# Recognition of an actinomycete effector-binding domain by a helical minibinder

Target, an effector-binding domain-containing protein from Actinomycetes: MPSIVDRPAQRYVAERATLGIEEFPRIADRIPPLIGTLAGHGIAPAAAPFFRYRVLHPGMRFTVEAGVPLDAGFTPAAPAFLDEVPAGKYVLETYVGAPDGLAAATEAVLAWGAAEGLTWDRTDLAGSEEWGGRLEVLRTNPLEVPDPAQWVTDLLFRLAG

Starting binder, 66 residues: REREDTSYSAYAFFRAFNYNLEILKGGDLDSPESQAKIRSLRERIRSFKNEAMREHLEKLLEEALR

A model of the two together, with the target as the first chain:
Amino acid sequence: MPSIVDRPAQRYVAERATLGIEEFPRIADRIPPLIGTLAGHGIAPAAAPFFRYRVLHPGMRFTVEAGVPLDAGFTPAAPAFLDEVPAGKYVLETYVGAPDGLAAATEAVLAWGAAEGLTWDRTDLAGSEEWGGRLEVLRTNPLEVPDPAQWVTDLLFRLAG
Amino acid sequence: REREDTSYSAYAFFRAFNYNLEILKGGDLDSPESQAKIRSLRERIRSFKNEAMREHLEKLLEEALR
């Protein structure tokens, strides 16, 4: 069941791309180099890495970030950048299973929020949706857990105001 | 070496997989375009070294093609 949680702001380093869903591996491949760069500076990730969906475009295209949380000071080299997941109230749903089921799980969470009368931190513009906080947190490293049925993904959707 | 390998590509491929299946189901499965897409998906699935990952995706593809 989805729940509403209060979250503090979370700083992170990321790379961003605008791509179709079939191109997602390209942005996902940016996570290990980011972690490696942090390790070279003596910085461990503060939490699990994530995808942050900034804009959902028509035709299953996304402006998406692959991000690594950090608490330490760090100045990345381009194309990496620093940003912050804003503090606030989020709907949280923890999904266990292979990620091919995440589209349906997301639709169910969004439908649940609508039925609860919740308002998303989302702005609709010209067929695109801009989100203030929409994350898939990758709690499971597939190399460490080979069975996709065991993978754990947190879905987070920031609420308006 | 083992820290440089990325698992997150596999996650992303799984994340996108149902989109690929919806495209196939929305088109003519007998068309050359659909058959080429099916072959491409099978080759990508076979490239996974992990058996549980391959079996999961193969099952989804077979079910979509029924």

The target's site combined a nonpolar surface, including F24, F51, P99, L138 and W151, with the acidic residues E22, D29, D100 and E136. The binder laid its first helix across this surface, while its third helix reached target D100 and P148. All structures and binding effects described here were computed, and none was measured.

Each round made one or more swaps in the reference, the best binder up to that point, and was compared with it.

## 1. R15Y

R15Y was predicted to destabilize the complex and was not kept. In the first helix, arginine had lain against target P99 and L102 and formed a salt bridge with E136. The variant could not be placed reliably, but tyrosine has no positive charge, so loss of that pairing was a plausible cause.

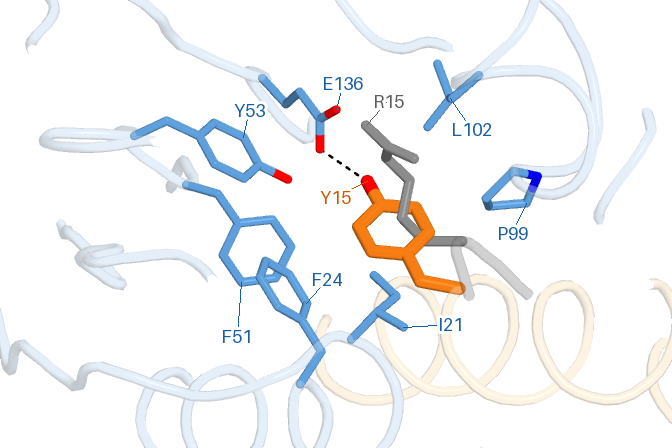
R15Y near target P99, L102 and E136, with the old side chain gray, the new one orange and target residues blue. Only one of the repeated predictions is pictured each time, with dashes for its possible hydrogen bonds; a bond that most other predictions lack is treated as absent in the text.

## 2. H56Q

With H56Q, the design was expected to be a weaker binder, and the reference stood. This third-helix histidine had touched target A98 and hydrogen-bonded to D100. Glutamine can also donate hydrogen bonds, so the ring's shape may have mattered, although the variant's position was too uncertain to tell.

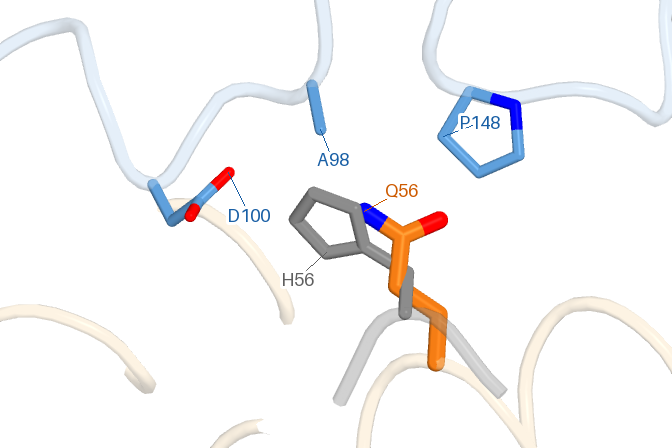
H56Q beside target A98, D100 and P148.

## 3. T6W, K37Y and M53T

Together, T6W, K37Y and M53T were predicted to impair binding, and all were dropped. Binder T6 had only grazed the target and K37 had no lasting contact, whereas M53 had rested against target P142, P148 and W151. Shortening it may have left a gap, but no dependable binding geometry emerged, and no single swap could be blamed.

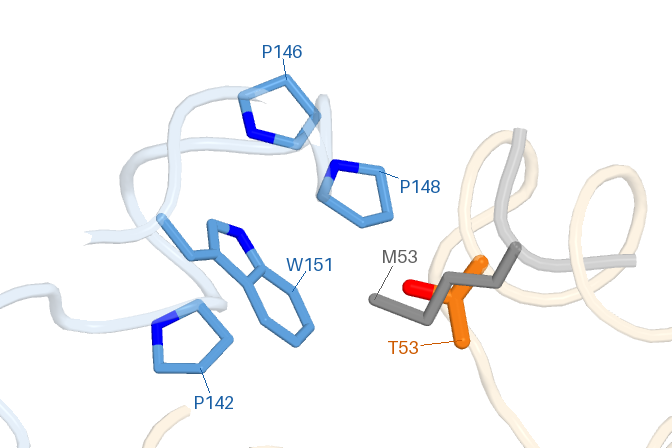
M53T near target P142, P148 and W151.

## 4. Y11I

Y11I left predicted binding about the same and was not adopted. In the first helix, tyrosine had contacted target F51, P99, L102 and L138 and hydrogen-bonded to E136. Isoleucine kept P99 and L138 and met P142 and W151, apparently an even trade.

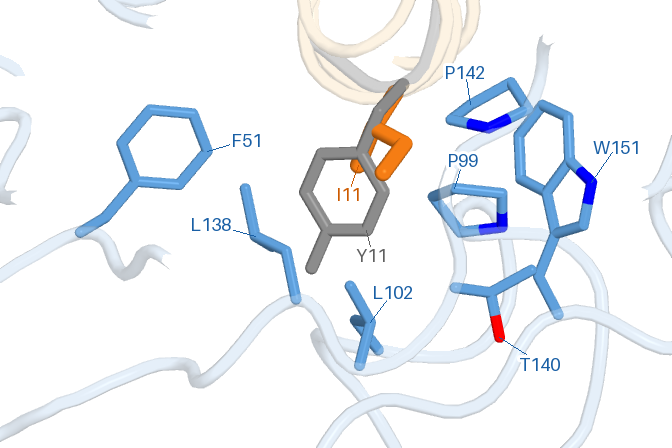
Y11I among target F51, P99, L138, P142 and W151.

## 5. S9R

S9R was predicted to stabilize the complex and entered the reference. Serine, in the first helix, had hydrogen-bonded to target D29. Arginine formed a salt bridge with D29 and also lay against P25. Its charge and reach probably suited this acidic edge, even though binder E2 now sat near the like-charged D29.

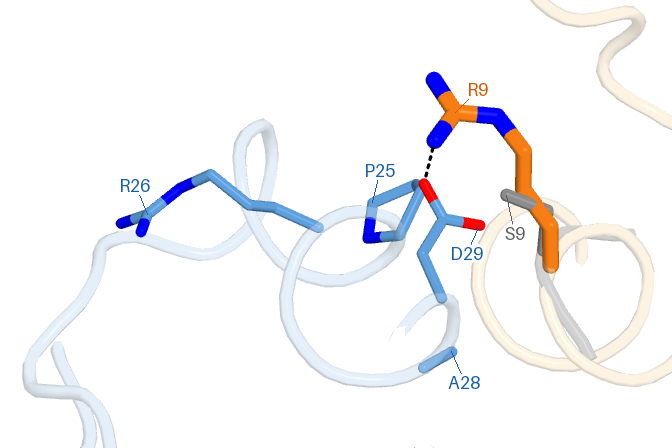
S9R beside target P25 and D29.

## 6. R9S, E51P and A52R

The combination of R9S, E51P and A52R was expected to give a weaker binder and was discarded. Serine 9 again offered target D29 a hydrogen bond in place of a salt bridge. In the third helix, R52 gained a salt bridge to target D147, while position 51 stayed out of steady contact. Undoing the previous gain probably contributed, and proline can strain a helix, but the effects were not separated.

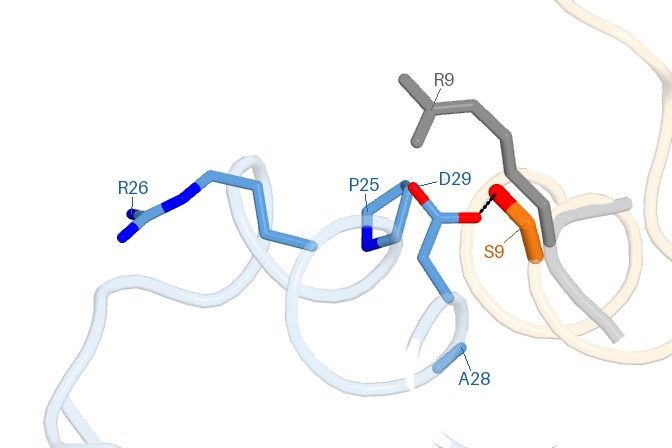
R9S beside target P25 and D29.

## 7. Y11F

Predicted binding was essentially unchanged by Y11F, so tyrosine stayed. Phenylalanine preserved the ring's nonpolar contacts but lost the hydrogen bonds to target E136 and T153. As in round 4, the hydroxyl appeared dispensable.

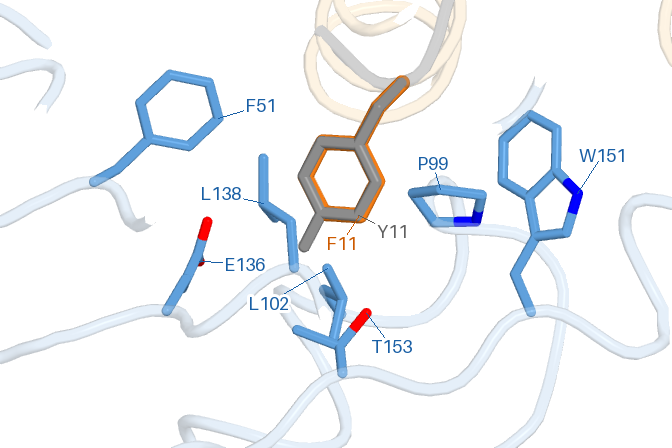
Y11F among target F51, L102, E136, L138 and T153.

## 8. A16I

A16I was predicted to improve binding and was carried forward. On the first helix, alanine had reached only target I21, while isoleucine also covered E22 and P25. Binder N20 gained a hydrogen bond to E22 as well. The larger nonpolar side chain probably filled space that alanine had left open.

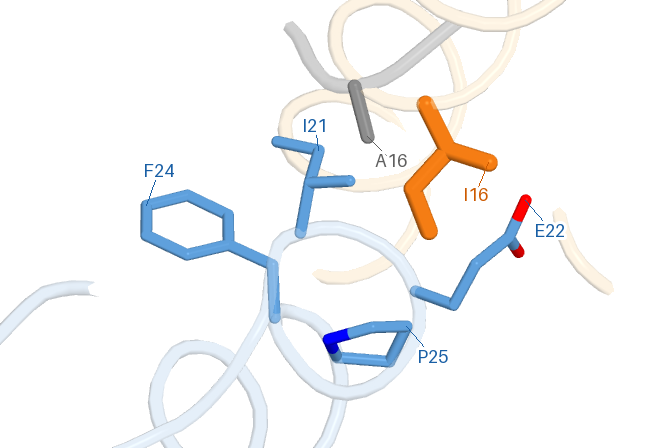
A16I against target I21, E22 and P25.

## 9. F14H

F14H was predicted to destabilize the complex severely and was rejected. This first-helix phenylalanine had nestled among target A98, P99, D100 and P148. Histidine kept most of these neighbors, touched W151 and added a hydrogen bond to D100. That bond may have been poor compensation for placing a polar ring in largely nonpolar surroundings.

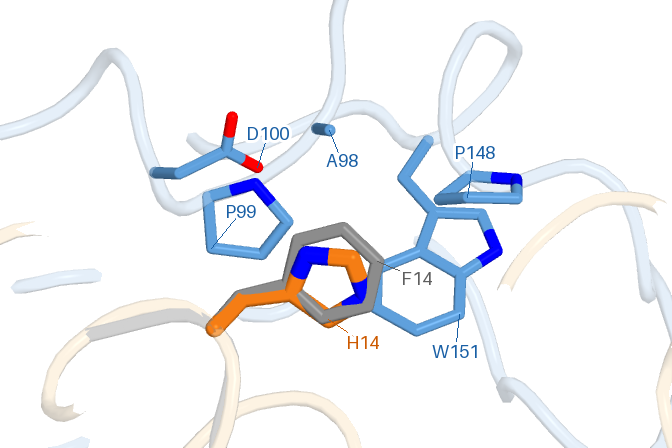
F14H among target A98, P99, D100, P148 and W151.

## 10. M53F

A weaker binder was expected from M53F, and methionine was retained. Both side chains contacted target P148 and W151, but binder H56 lost its close packing with target D100. The rigid ring may have fitted less well than a flexible chain.

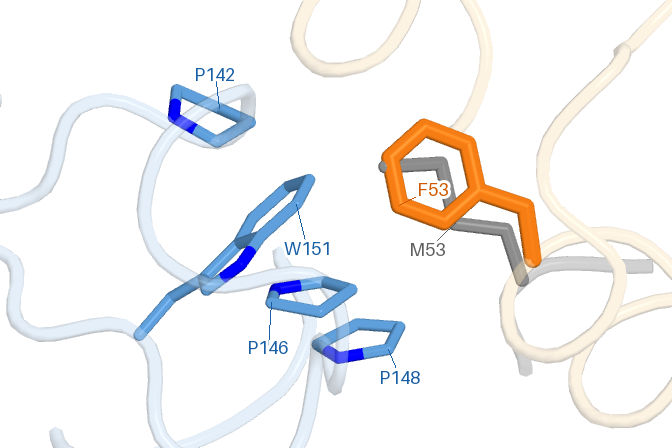
M53F beside target P148 and W151.

## 11. Y19R, R44H and H56F

Y19R, R44H and H56F together were predicted to impair binding greatly, and none was kept. Arginine 19 only brushed target I21 and M60, where tyrosine had made firm contact. Histidine 44, in the second helix, gave up the salt bridge to target E22. Phenylalanine 56 touched target A98 and P148 but could not hydrogen-bond to D100. Binder Y11 also shifted its contacts, and any of these changes could have contributed.

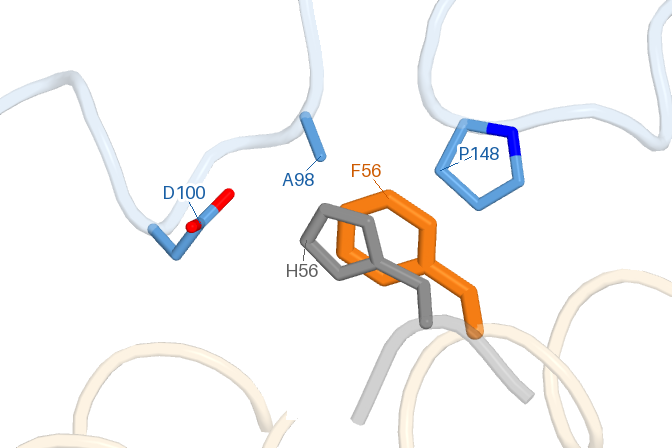
H56F near target A98, D100 and P148.

## 12. M53H

M53H was predicted to destabilize the complex, leaving the reference in place. Histidine kept methionine's contacts with target P148 and W151 and hydrogen-bonded to the backbone of P146. Binder N50 lost its own bond to that backbone, so one bond replaced another. Like phenylalanine, this ring may have matched the surface less well than methionine.

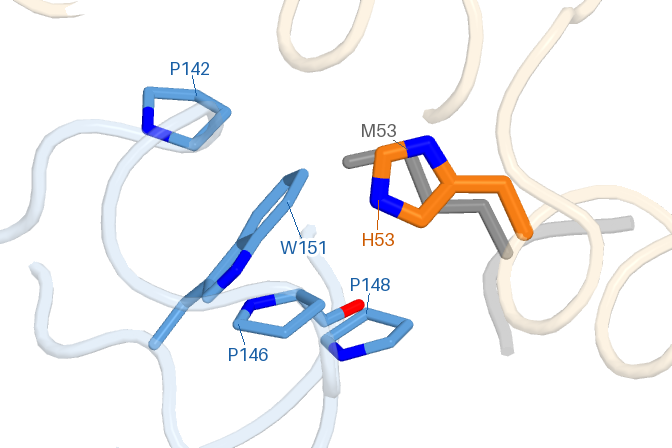
M53H near target P146, P148 and W151.

## 13. A10S, Y11I and R15K

With A10S, Y11I and R15K, the design was expected to be a stronger binder, and it became the reference. Serine 10, like alanine, only skimmed the target. Isoleucine 11 again shifted toward target P142 and W151, giving up F51, L102 and the bond to E136. Lysine 15 preserved the salt bridge to E136, exchanged P99 and L102 for F24 and F51, and hydrogen-bonded to target Y53.

Y11I alone had been neutral in an earlier reference. Lysine may have used room vacated by tyrosine, but the gain could be credited only to the set.

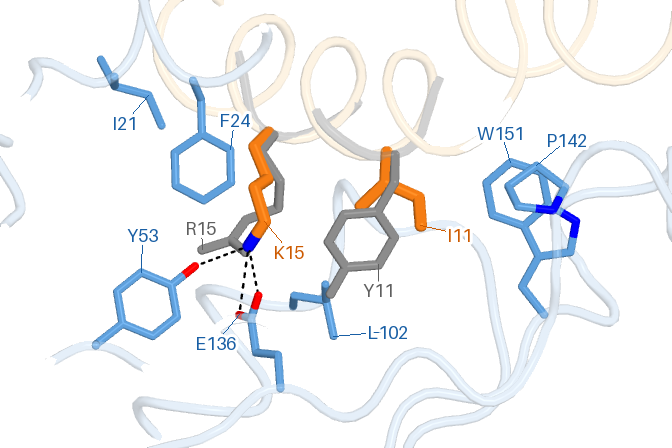
Y11I and R15K among target F24, Y53, E136, P142 and W151.

## 14. M53H

Tried in the updated reference, M53H was again predicted to impair binding and was set aside. Histidine touched target P148 and W151 and bonded to the P146 backbone, this time without costing binder N50 its bond. The contacts did not explain the loss, though poorer fit remained plausible.

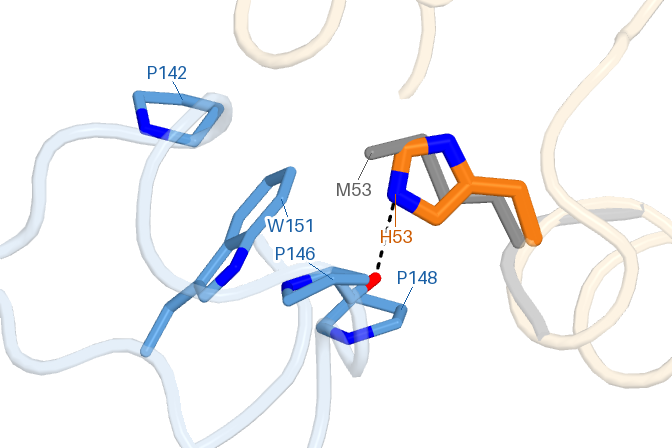
M53H beside target P146, P148 and W151.

## 15. N18A

N18A made little difference to predicted binding and was not retained. Alanine touched target D100 just as this first-helix asparagine had, suggesting that the amide added little.

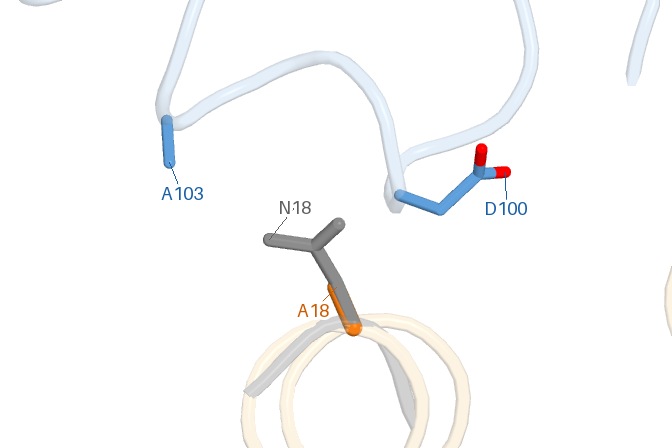
N18A near target D100 and A103.

## 16. A52E

The complex was predicted to be about as stable with A52E, so the reference stood. Alanine had only skirted target P146, D147 and P148, whereas glutamate lay against P146 and D147. Any benefit from closer contact may have been offset by placing like charges together.

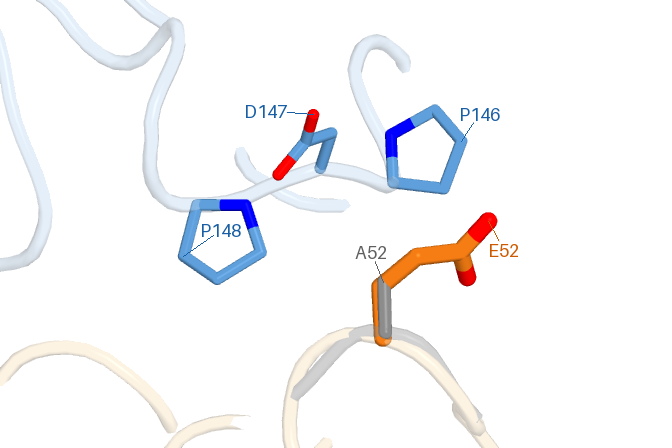
A52E beside target P146, D147 and P148.

## The resulting design

The best design came from round 13 and carried S9R, A10S, Y11I, R15K and A16I. It was expected to be a far stronger binder than the start, and its interface was modelled with confidence.

Final binder: REREDTSYRSIAFFKIFNYNLEILKGGDLDSPESQAKIRSLRERIRSFKNEAMREHLEKLLEEALR

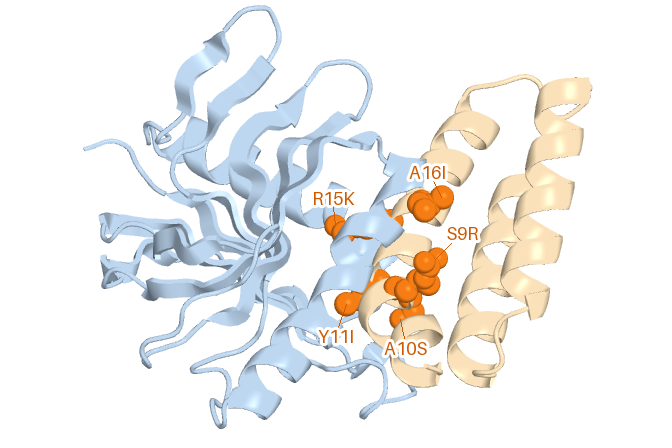
The final complex, with the target pale blue, the binder pale orange and side chains that differ from the start as orange spheres.

## What the target wants from a binder

The predictions favored a first helix that covered nonpolar surface and paired positive charges with nearby acids. Binder F14 suited the patch around target P99 and P148, and I16 suited that around I21 and P25. Position 11 accepted tyrosine, phenylalanine or isoleucine. Arginine was favored at 9, opposite target D29, and a positive side chain at 15, opposite E136. Binder Y8, A12, Y19 and R44 also held the modelled interface, but were never varied alone.

On the third helix, the predictions favored flexible M53 against target P148 and W151, and H56 bonded to D100. Binder positions 18 and 52 tolerated the single swaps tried. The changes to avoid were a polar ring at 14, loss of the charge at 15, rings at 53 and replacement of histidine 56. An added hydrogen bond did not by itself improve predicted binding when the side chain making it displaced a well-fitting nonpolar one.